# A nanobody against a Ruminococcus antitoxin

The surface this nanobody covers is a patchwork of helices and loops, with acidic side chains set around a few hydrophobic ones. It belongs to a ribbon-helix-helix domain protein from Ruminococcus, the antitoxin component of a toxin-antitoxin system.

Target sequence: MKKFTAYDIEWDVEIDEVYEIFSKMTAHNAAEVLTISEKEYSAMGINEKHELIRDRIHHNRISASDIADLPETVEIPAEFGIVSEKDNMEDVTDWLSDKYGYCINGYKVKEM

Starting nanobody: EVQLVESGGGLVQAGGSLRLSCVASGITRKLKFMAWYRQPPGNERDWVATIKYGGIDYADSVKGRFTVSRDNAKNTLYLQMNSLEPEDTATYYCWDIIKSIWGQGTLVTVSS

The two are predicted to dock like this:
Amino acid sequence: MKKFTAYDIEWDVEIDEVYEIFSKMTAHNAAEVLTISEKEYSAMGINEKHELIRDRIHHNRISASDIADLPETVEIPAEFGIVSEKDNMEDVTDWLSDKYGYCINGYKVKEM
Amino acid sequence: EVQLVESGGGLVQAGGSLRLSCVASGITRKLKFMAWYRQPPGNERDWVATIKYGGIDYADSVKGRFTVSRDNAKNTLYLQMNSLEPEDTATYYCWDIIKSIWGQGTLVTVSS
């Protein structure tokens, strides 16, 4: 039976969700991820921290999907019965979104 | 469940080389925002290297001798250690900065 992969998955991660993930990190870890000293980060108010996060995303120093621990590539389970990249993928998309907890803007499919 | 499992430690003569592996099960993003630390016998953990988006930073004491790499398909982070010195003797840990999770460690002993 042919096997298929969903790849180049574009996750819809709202910026507020990224802020929430950073708010749960220690100041040490957040500063490390954002490439700033812990002292400087801890001195920032919440709006400054949010601006820094947006800056790092804008300059490709972090990505929202990486912060949310989301994959770029997922093997499609055989039970979906996919036999062509052109098949209807609605059920696969719903399964991906349910499994990882985020909406999807799009992805590509290839035979493995 | 997220787990980091280090391997590849052992006994090696000064001047020798060793490659450590860290298998990251349950982490679904690309292996960025990861670090290597080491704990010499009877001492605190020391930072060795950090891999972030677009770059790798090394502690001065290992620069030019140690190289971090990754294989995202195998969900594995590597530490290539060359020109080993007795002072490199330690238990080596990988660490996930975002999830704040440590591996169990792998012992490296460098004999003179």

Residues are numbered sequentially along each chain, without an antibody numbering scheme. All structures and outcomes here are computed predictions, not measurements.

Initially, the binder's CDR1 loop lies against target Asp66, Asp69 and Glu72, CDR2 meets Glu32 and Arg61, and CDR3 reaches Met25, Asn29 and Asp69. Each step makes two binder edits to the running best, beginning with this design.

## Arg29→Ser and Tyr53→Arg

Against the target, this variant is predicted to perform far worse than the running best. Binder Arg29 had formed a salt bridge with target Asp69, while Tyr53 lay against target Asn60 and Arg61. No reliable pose emerges, but losing a charge pair and placing arginine beside arginine are both plausible costs.

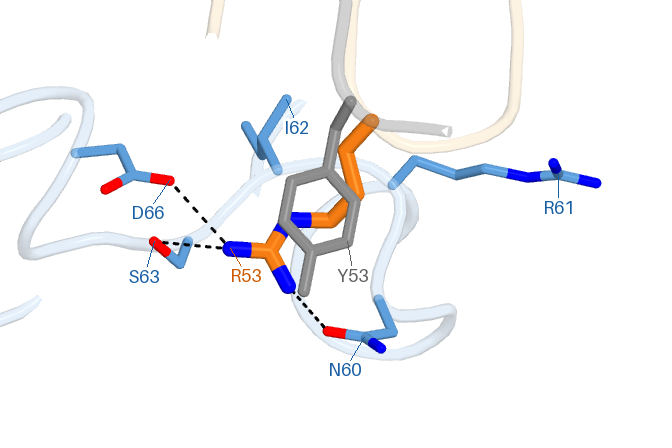
Tyr53→Arg near target Asn60, Arg61 and Asp66, with the old side chain gray, the new one orange and target residues blue. Dashes in these pictures mark polar contacts in a single prediction; a bond that most other predictions lack is treated as absent in the text.

## Arg29→Tyr and Ile97→Arg

The modeled complex suggests that these edits greatly loosen binding. Tyrosine cannot supply Arg29's charge, and arginine replaces a compact CDR3 side chain that rested on target Asn29 and Glu32. The binder's placement is too uncertain to apportion blame.

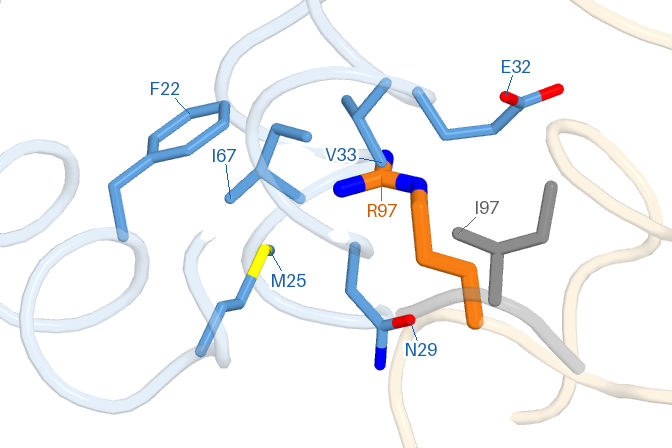
Ile97→Arg, overlaid on the earlier pose, near target Met25, Asn29, Glu32 and Val33.

## Thr28→Val and Arg29→Gly

The predicted effect of this pair is unfavorable for binding. Both original residues hydrogen-bonded to target Asp69. Valine lacks threonine's hydroxyl and glycine has no side chain, so that aspartate probably loses polar partners, though the pose is unresolved.

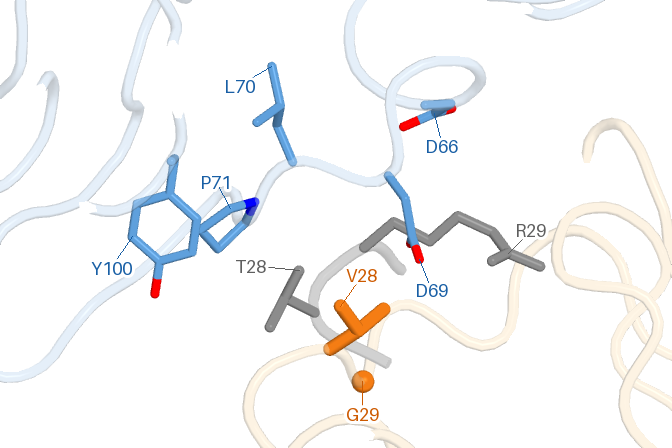
Thr28→Val and Arg29→Gly near target Asp66, Asp69 and Pro71.

## Thr28→Asn and Gly54→Asp

These edits produce much tighter predicted binding and become the running best. Asn28 gives up one of threonine's hydrogen bonds to target Asp69, but adds packing against Asp69 and Leu70 to that on Pro71 and Tyr100. In CDR2, Asp54 gains a salt bridge to target Arg61, while binder Lys52 loses two hydrogen bonds. Either the snugger fit or the new charge pair could explain the gain.

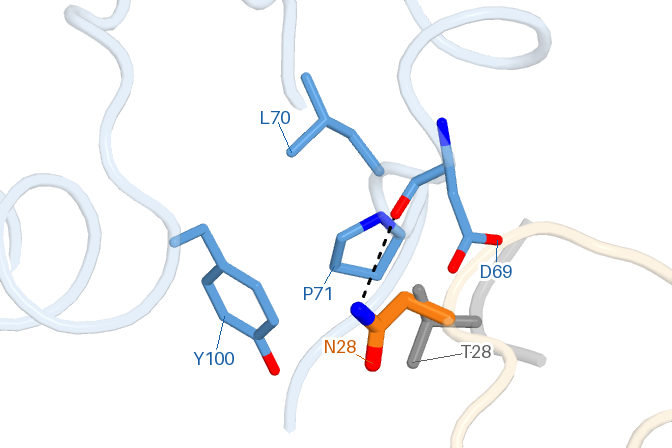
Thr28→Asn against target Asp69, Leu70, Pro71 and Tyr100.

## Tyr53→Ser and Asp54→Ser

This variant is expected to perform on par with the running best, which is retained. Ser53 only grazes the target and the bridge to target Arg61 disappears, while binder Lys52 recovers its hydrogen bonds to target Thr35 and the Glu32 backbone. The contacts with Arg61 thus appear replaceable.

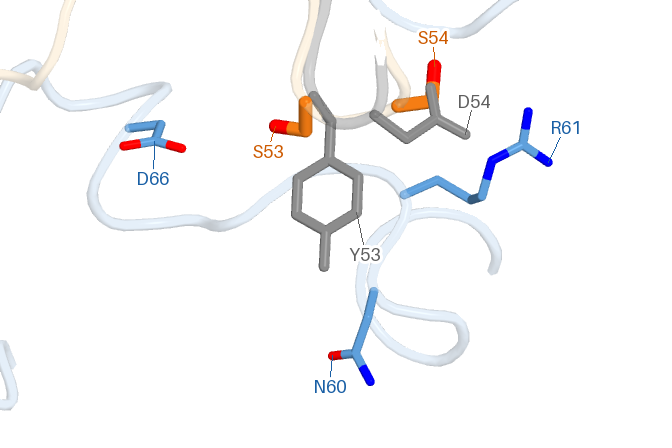
Tyr53→Ser and Asp54→Ser near target Asn60, Arg61 and Asp66.

## Ile97→Tyr and Lys99→Arg

Modeling suggests that these CDR3 edits tighten binding, and both are carried forward. Tyr97 keeps isoleucine's contacts with target Asn29 and Glu32, and Arg99 keeps the salt bridge to Asp69. Elsewhere, binder Tyr53 gains a hydrogen bond to target Arg61 as Asp54 loses its bridge. The contacts do not clearly explain the gain, although a broader ring and a guanidinium group may fit the same partners better.

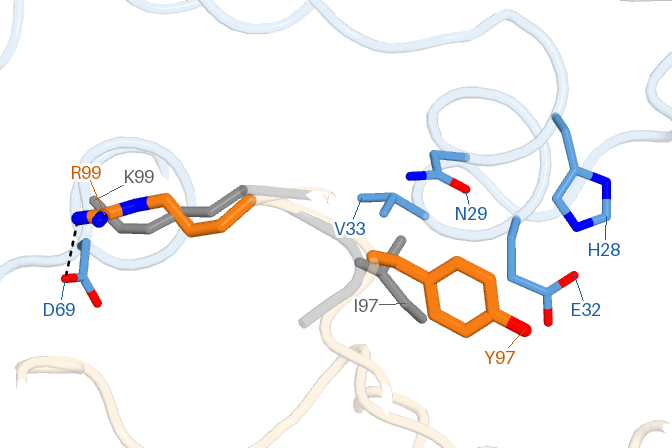
Ile97→Tyr and Lys99→Arg near target Asn29, Glu32 and Asp69.

## Asn28→Gly and Ser100→Thr

The computed effect on binding is unfavorable. Thr100 preserves serine's hydrogen bond to target Asn29, whereas Gly28 retains only its backbone bond to target Asp69. The lost packing along that target loop is the likelier cause.

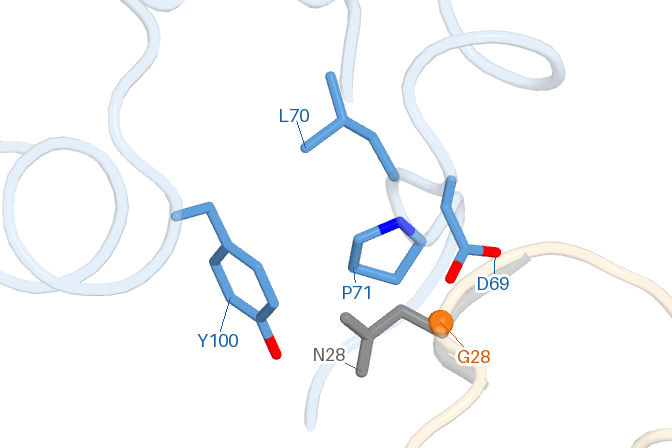
Asn28→Gly beside target Asp69, Leu70, Pro71 and Tyr100.

## Ile27→His and Tyr53→Ala

Compared with the running best, this pair produces much looser predicted binding. Ala53 loses the hydrogen bond and packing at target Arg61, but serine was tolerated here earlier. Position 27 hardly touches the target with either residue, yet neighboring Asn28 loses its backbone bond to target Asp69 and its packing on Asp69 and Leu70. This suggests a disturbed CDR1, which new salt bridges from binder Lys30 and Lys32 do not rescue.

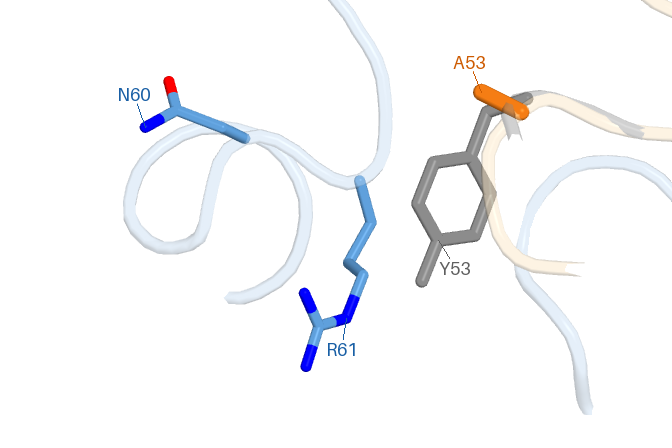
Tyr53→Ala near target Asn60 and Arg61.

## Arg29→Ile and Lys52→Gly

The variant is predicted to perform far worse than the running best. It removes the positive charges that paired with target Asp69 and Glu32. Losing both may leave the binder poorly anchored, but there is no dependable pose to inspect.

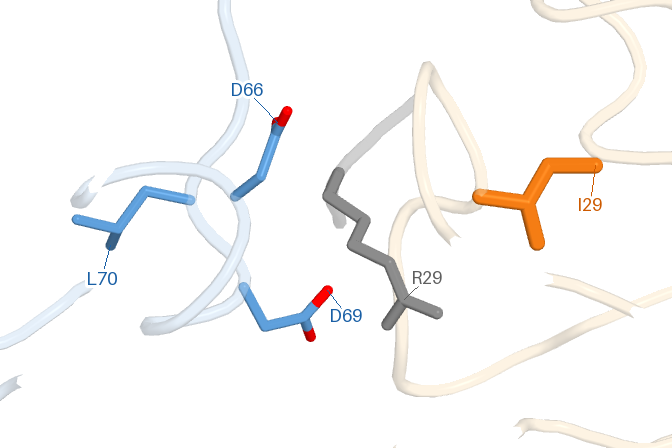
Arg29→Ile, overlaid on the earlier pose, near target Asp66, Asp69 and Leu70.

## Asn28→Lys and Ile98→Leu

The model suggests that these edits loosen binding. Leu98 still lies against target Met25 and Ile67 and adds Val33. Lys28 forms no salt bridge, and loses asparagine's hydrogen bond to the target Asp69 backbone and its packing on Leu70 and Pro71. Fit seems to matter more than charge here.

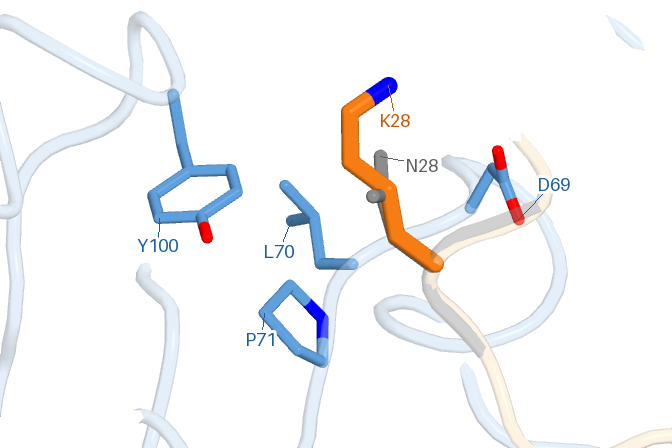
Asn28→Lys beside target Asp69, Leu70, Pro71 and Tyr100.

## Arg29→Ser and Lys52→Thr

For binding, the predicted effect is unfavorable. Ser29 stays against target Asp66 and Asp69, with a hydrogen bond in place of the salt bridge, while Thr52 falls out of contact with target Glu32. Short polar groups apparently do not make up for the two charge pairs.

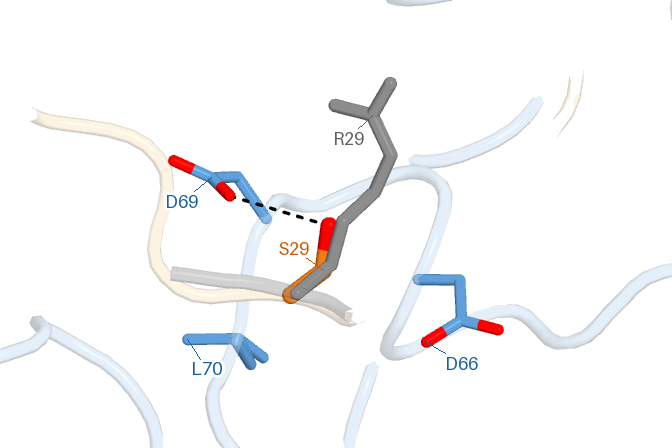
Arg29→Ser beside target Asp66, Asp69 and Leu70.

## Asp57→Thr and Ser100→Gln

Together these edits give tighter predicted binding and form the new running best. Position 57, in CDR2, makes no steady contact before or after. Gln100 keeps the hydrogen bond to target Asn29, adds bonds to the backbone of Lys24 and Thr26, and rests on Met25. Its longer reach plausibly helps, though removing a negative charge from the binder may also suit this acidic surface.

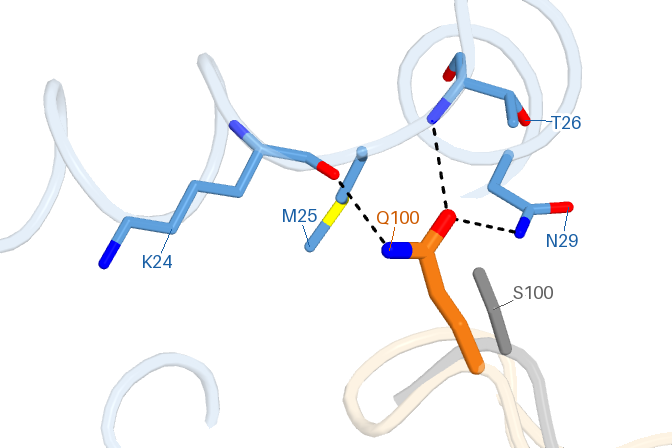
Ser100→Gln among target Lys24, Met25, Thr26 and Asn29.

## Ile27→Asn and Gln100→Val

This variant is expected to perform far worse than the running best. Valine's side chain cannot hydrogen-bond and merely brushes target Asn29, giving up glutamine's network. Asn27 makes no steady contact, and binder Asn28 again slips from target Asp69 and Leu70, so both edits may contribute.

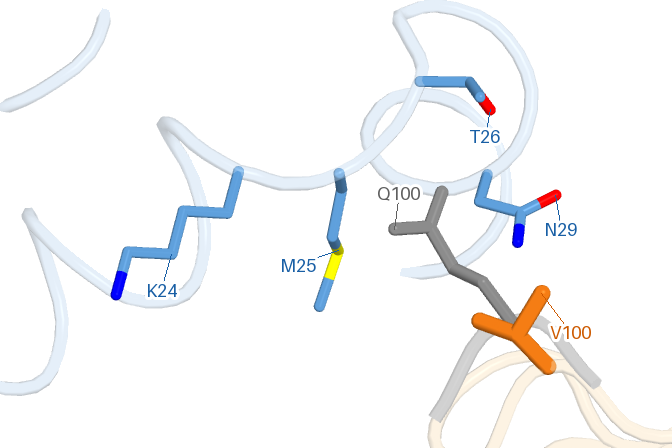
Gln100→Val near target Lys24, Met25, Thr26 and Asn29.

## Ile27→Arg and Lys32→Arg

The modeled complex points to much looser binding. Arg32 extends lysine's salt bridge with target Asp66 to Asp69, and Arg27 reaches target Tyr100 and the target Lys99 backbone. Yet binder Asn28 loses the same contacts as with the other replacements of Ile27. That isoleucine may hold CDR1 in a shape worth more than the added bonds.

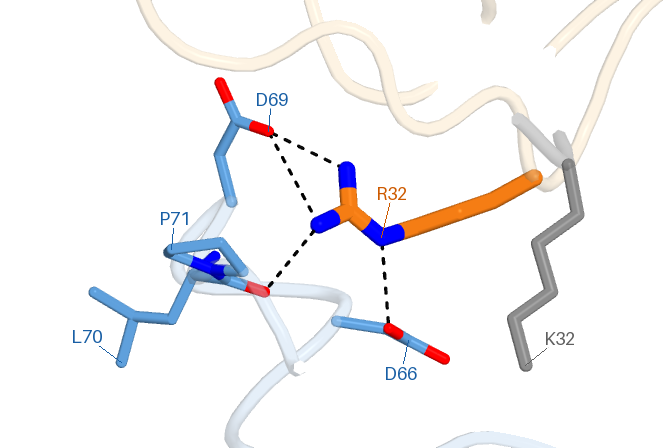
Lys32→Arg near target Asp66, Asp69 and Leu70.

## Lys52→Arg and Arg99→Glu

The computed effect on binding is strongly unfavorable. Arg52 conserves the charge that paired with target Glu32, whereas Glu99 puts an acid where a base bridged to target Asp69. Repulsion is a reasonable inference, but the pose is uncertain and the bulkier Arg52 cannot be cleared.

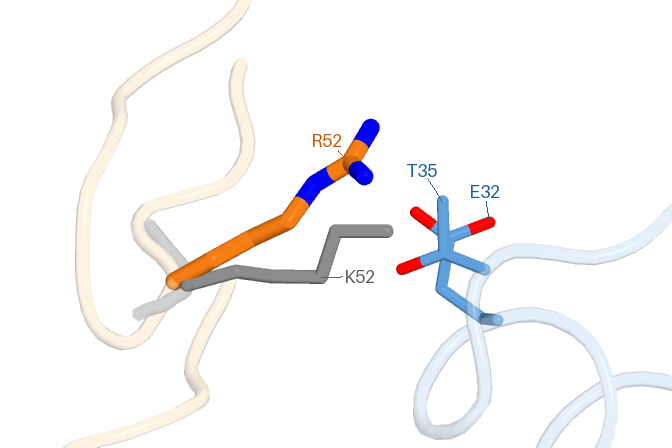
Lys52→Arg, overlaid on the earlier pose, near target Glu32 and Thr35.

## Asn28→Phe and Phe33→Trp

These CDR1 edits produce much looser predicted binding. Trp33 keeps phenylalanine's packing on target Val33 and Ile62 and adds Asp66. Phe28 loses all of asparagine's contacts, and binder Arg29 loses its backbone bond to target Asp69. Either larger ring could be displacing the loop.

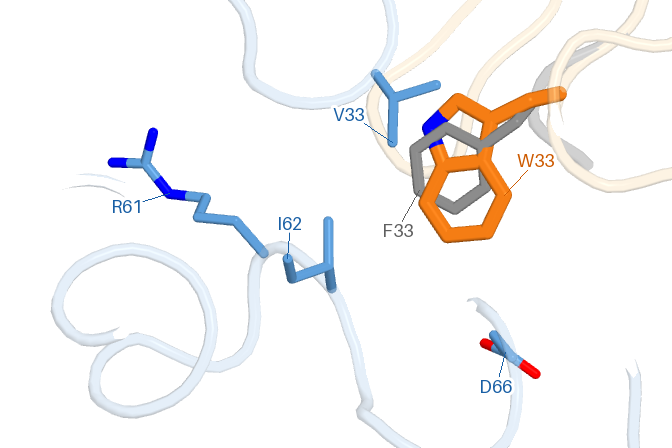
Phe33→Trp near target Val33, Ile62 and Asp66.

## The final design

The best design overall carries Thr28→Asn, Gly54→Asp, Asp57→Thr, Ile97→Tyr, Lys99→Arg and Ser100→Gln. It is predicted to bind far better than the start, with a confidently modeled interface.

Final nanobody: EVQLVESGGGLVQAGGSLRLSCVASGINRKLKFMAWYRQPPGNERDWVATIKYDGITYADSVKGRFTVSRDNAKNTLYLQMNSLEPEDTATYYCWDYIRQIWGQGTLVTVSS

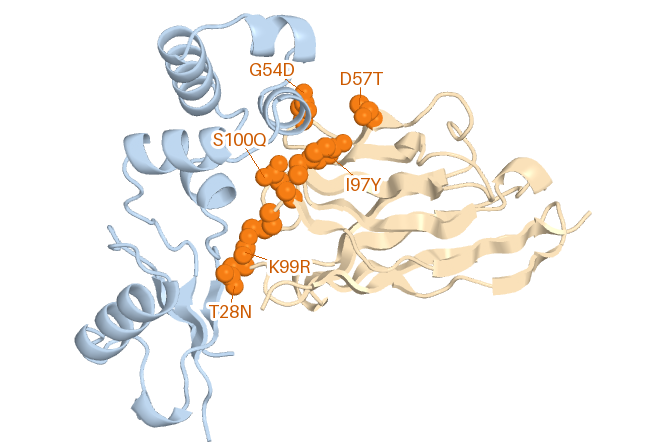
The final complex, with the target pale blue, the binder pale orange and side chains that differ from the start as orange spheres.

## What this target wants

The predictions favor a binder organized around target Asp69, with Asn28 fitted along its loop and arginines at 29 and 99 pairing with its charge. Binder Lys30, Lys32 and Lys52 meet target Glu72, Asp66 and Glu32. Binder Phe33, Tyr97 and Ile98 cover the hydrophobic patch around target Val33, and a long polar side chain at 100, glutamine, reaches exposed target backbone. Positions 53 and 54 seem more forgiving, accepting serines together.

Because edits came in pairs, individual preferences remain inferences. The models argue against removing or reversing the binder's positive charges, putting glycine or a large side chain at 28, and replacing Ile27, which appears to support the interface while scarcely touching the target.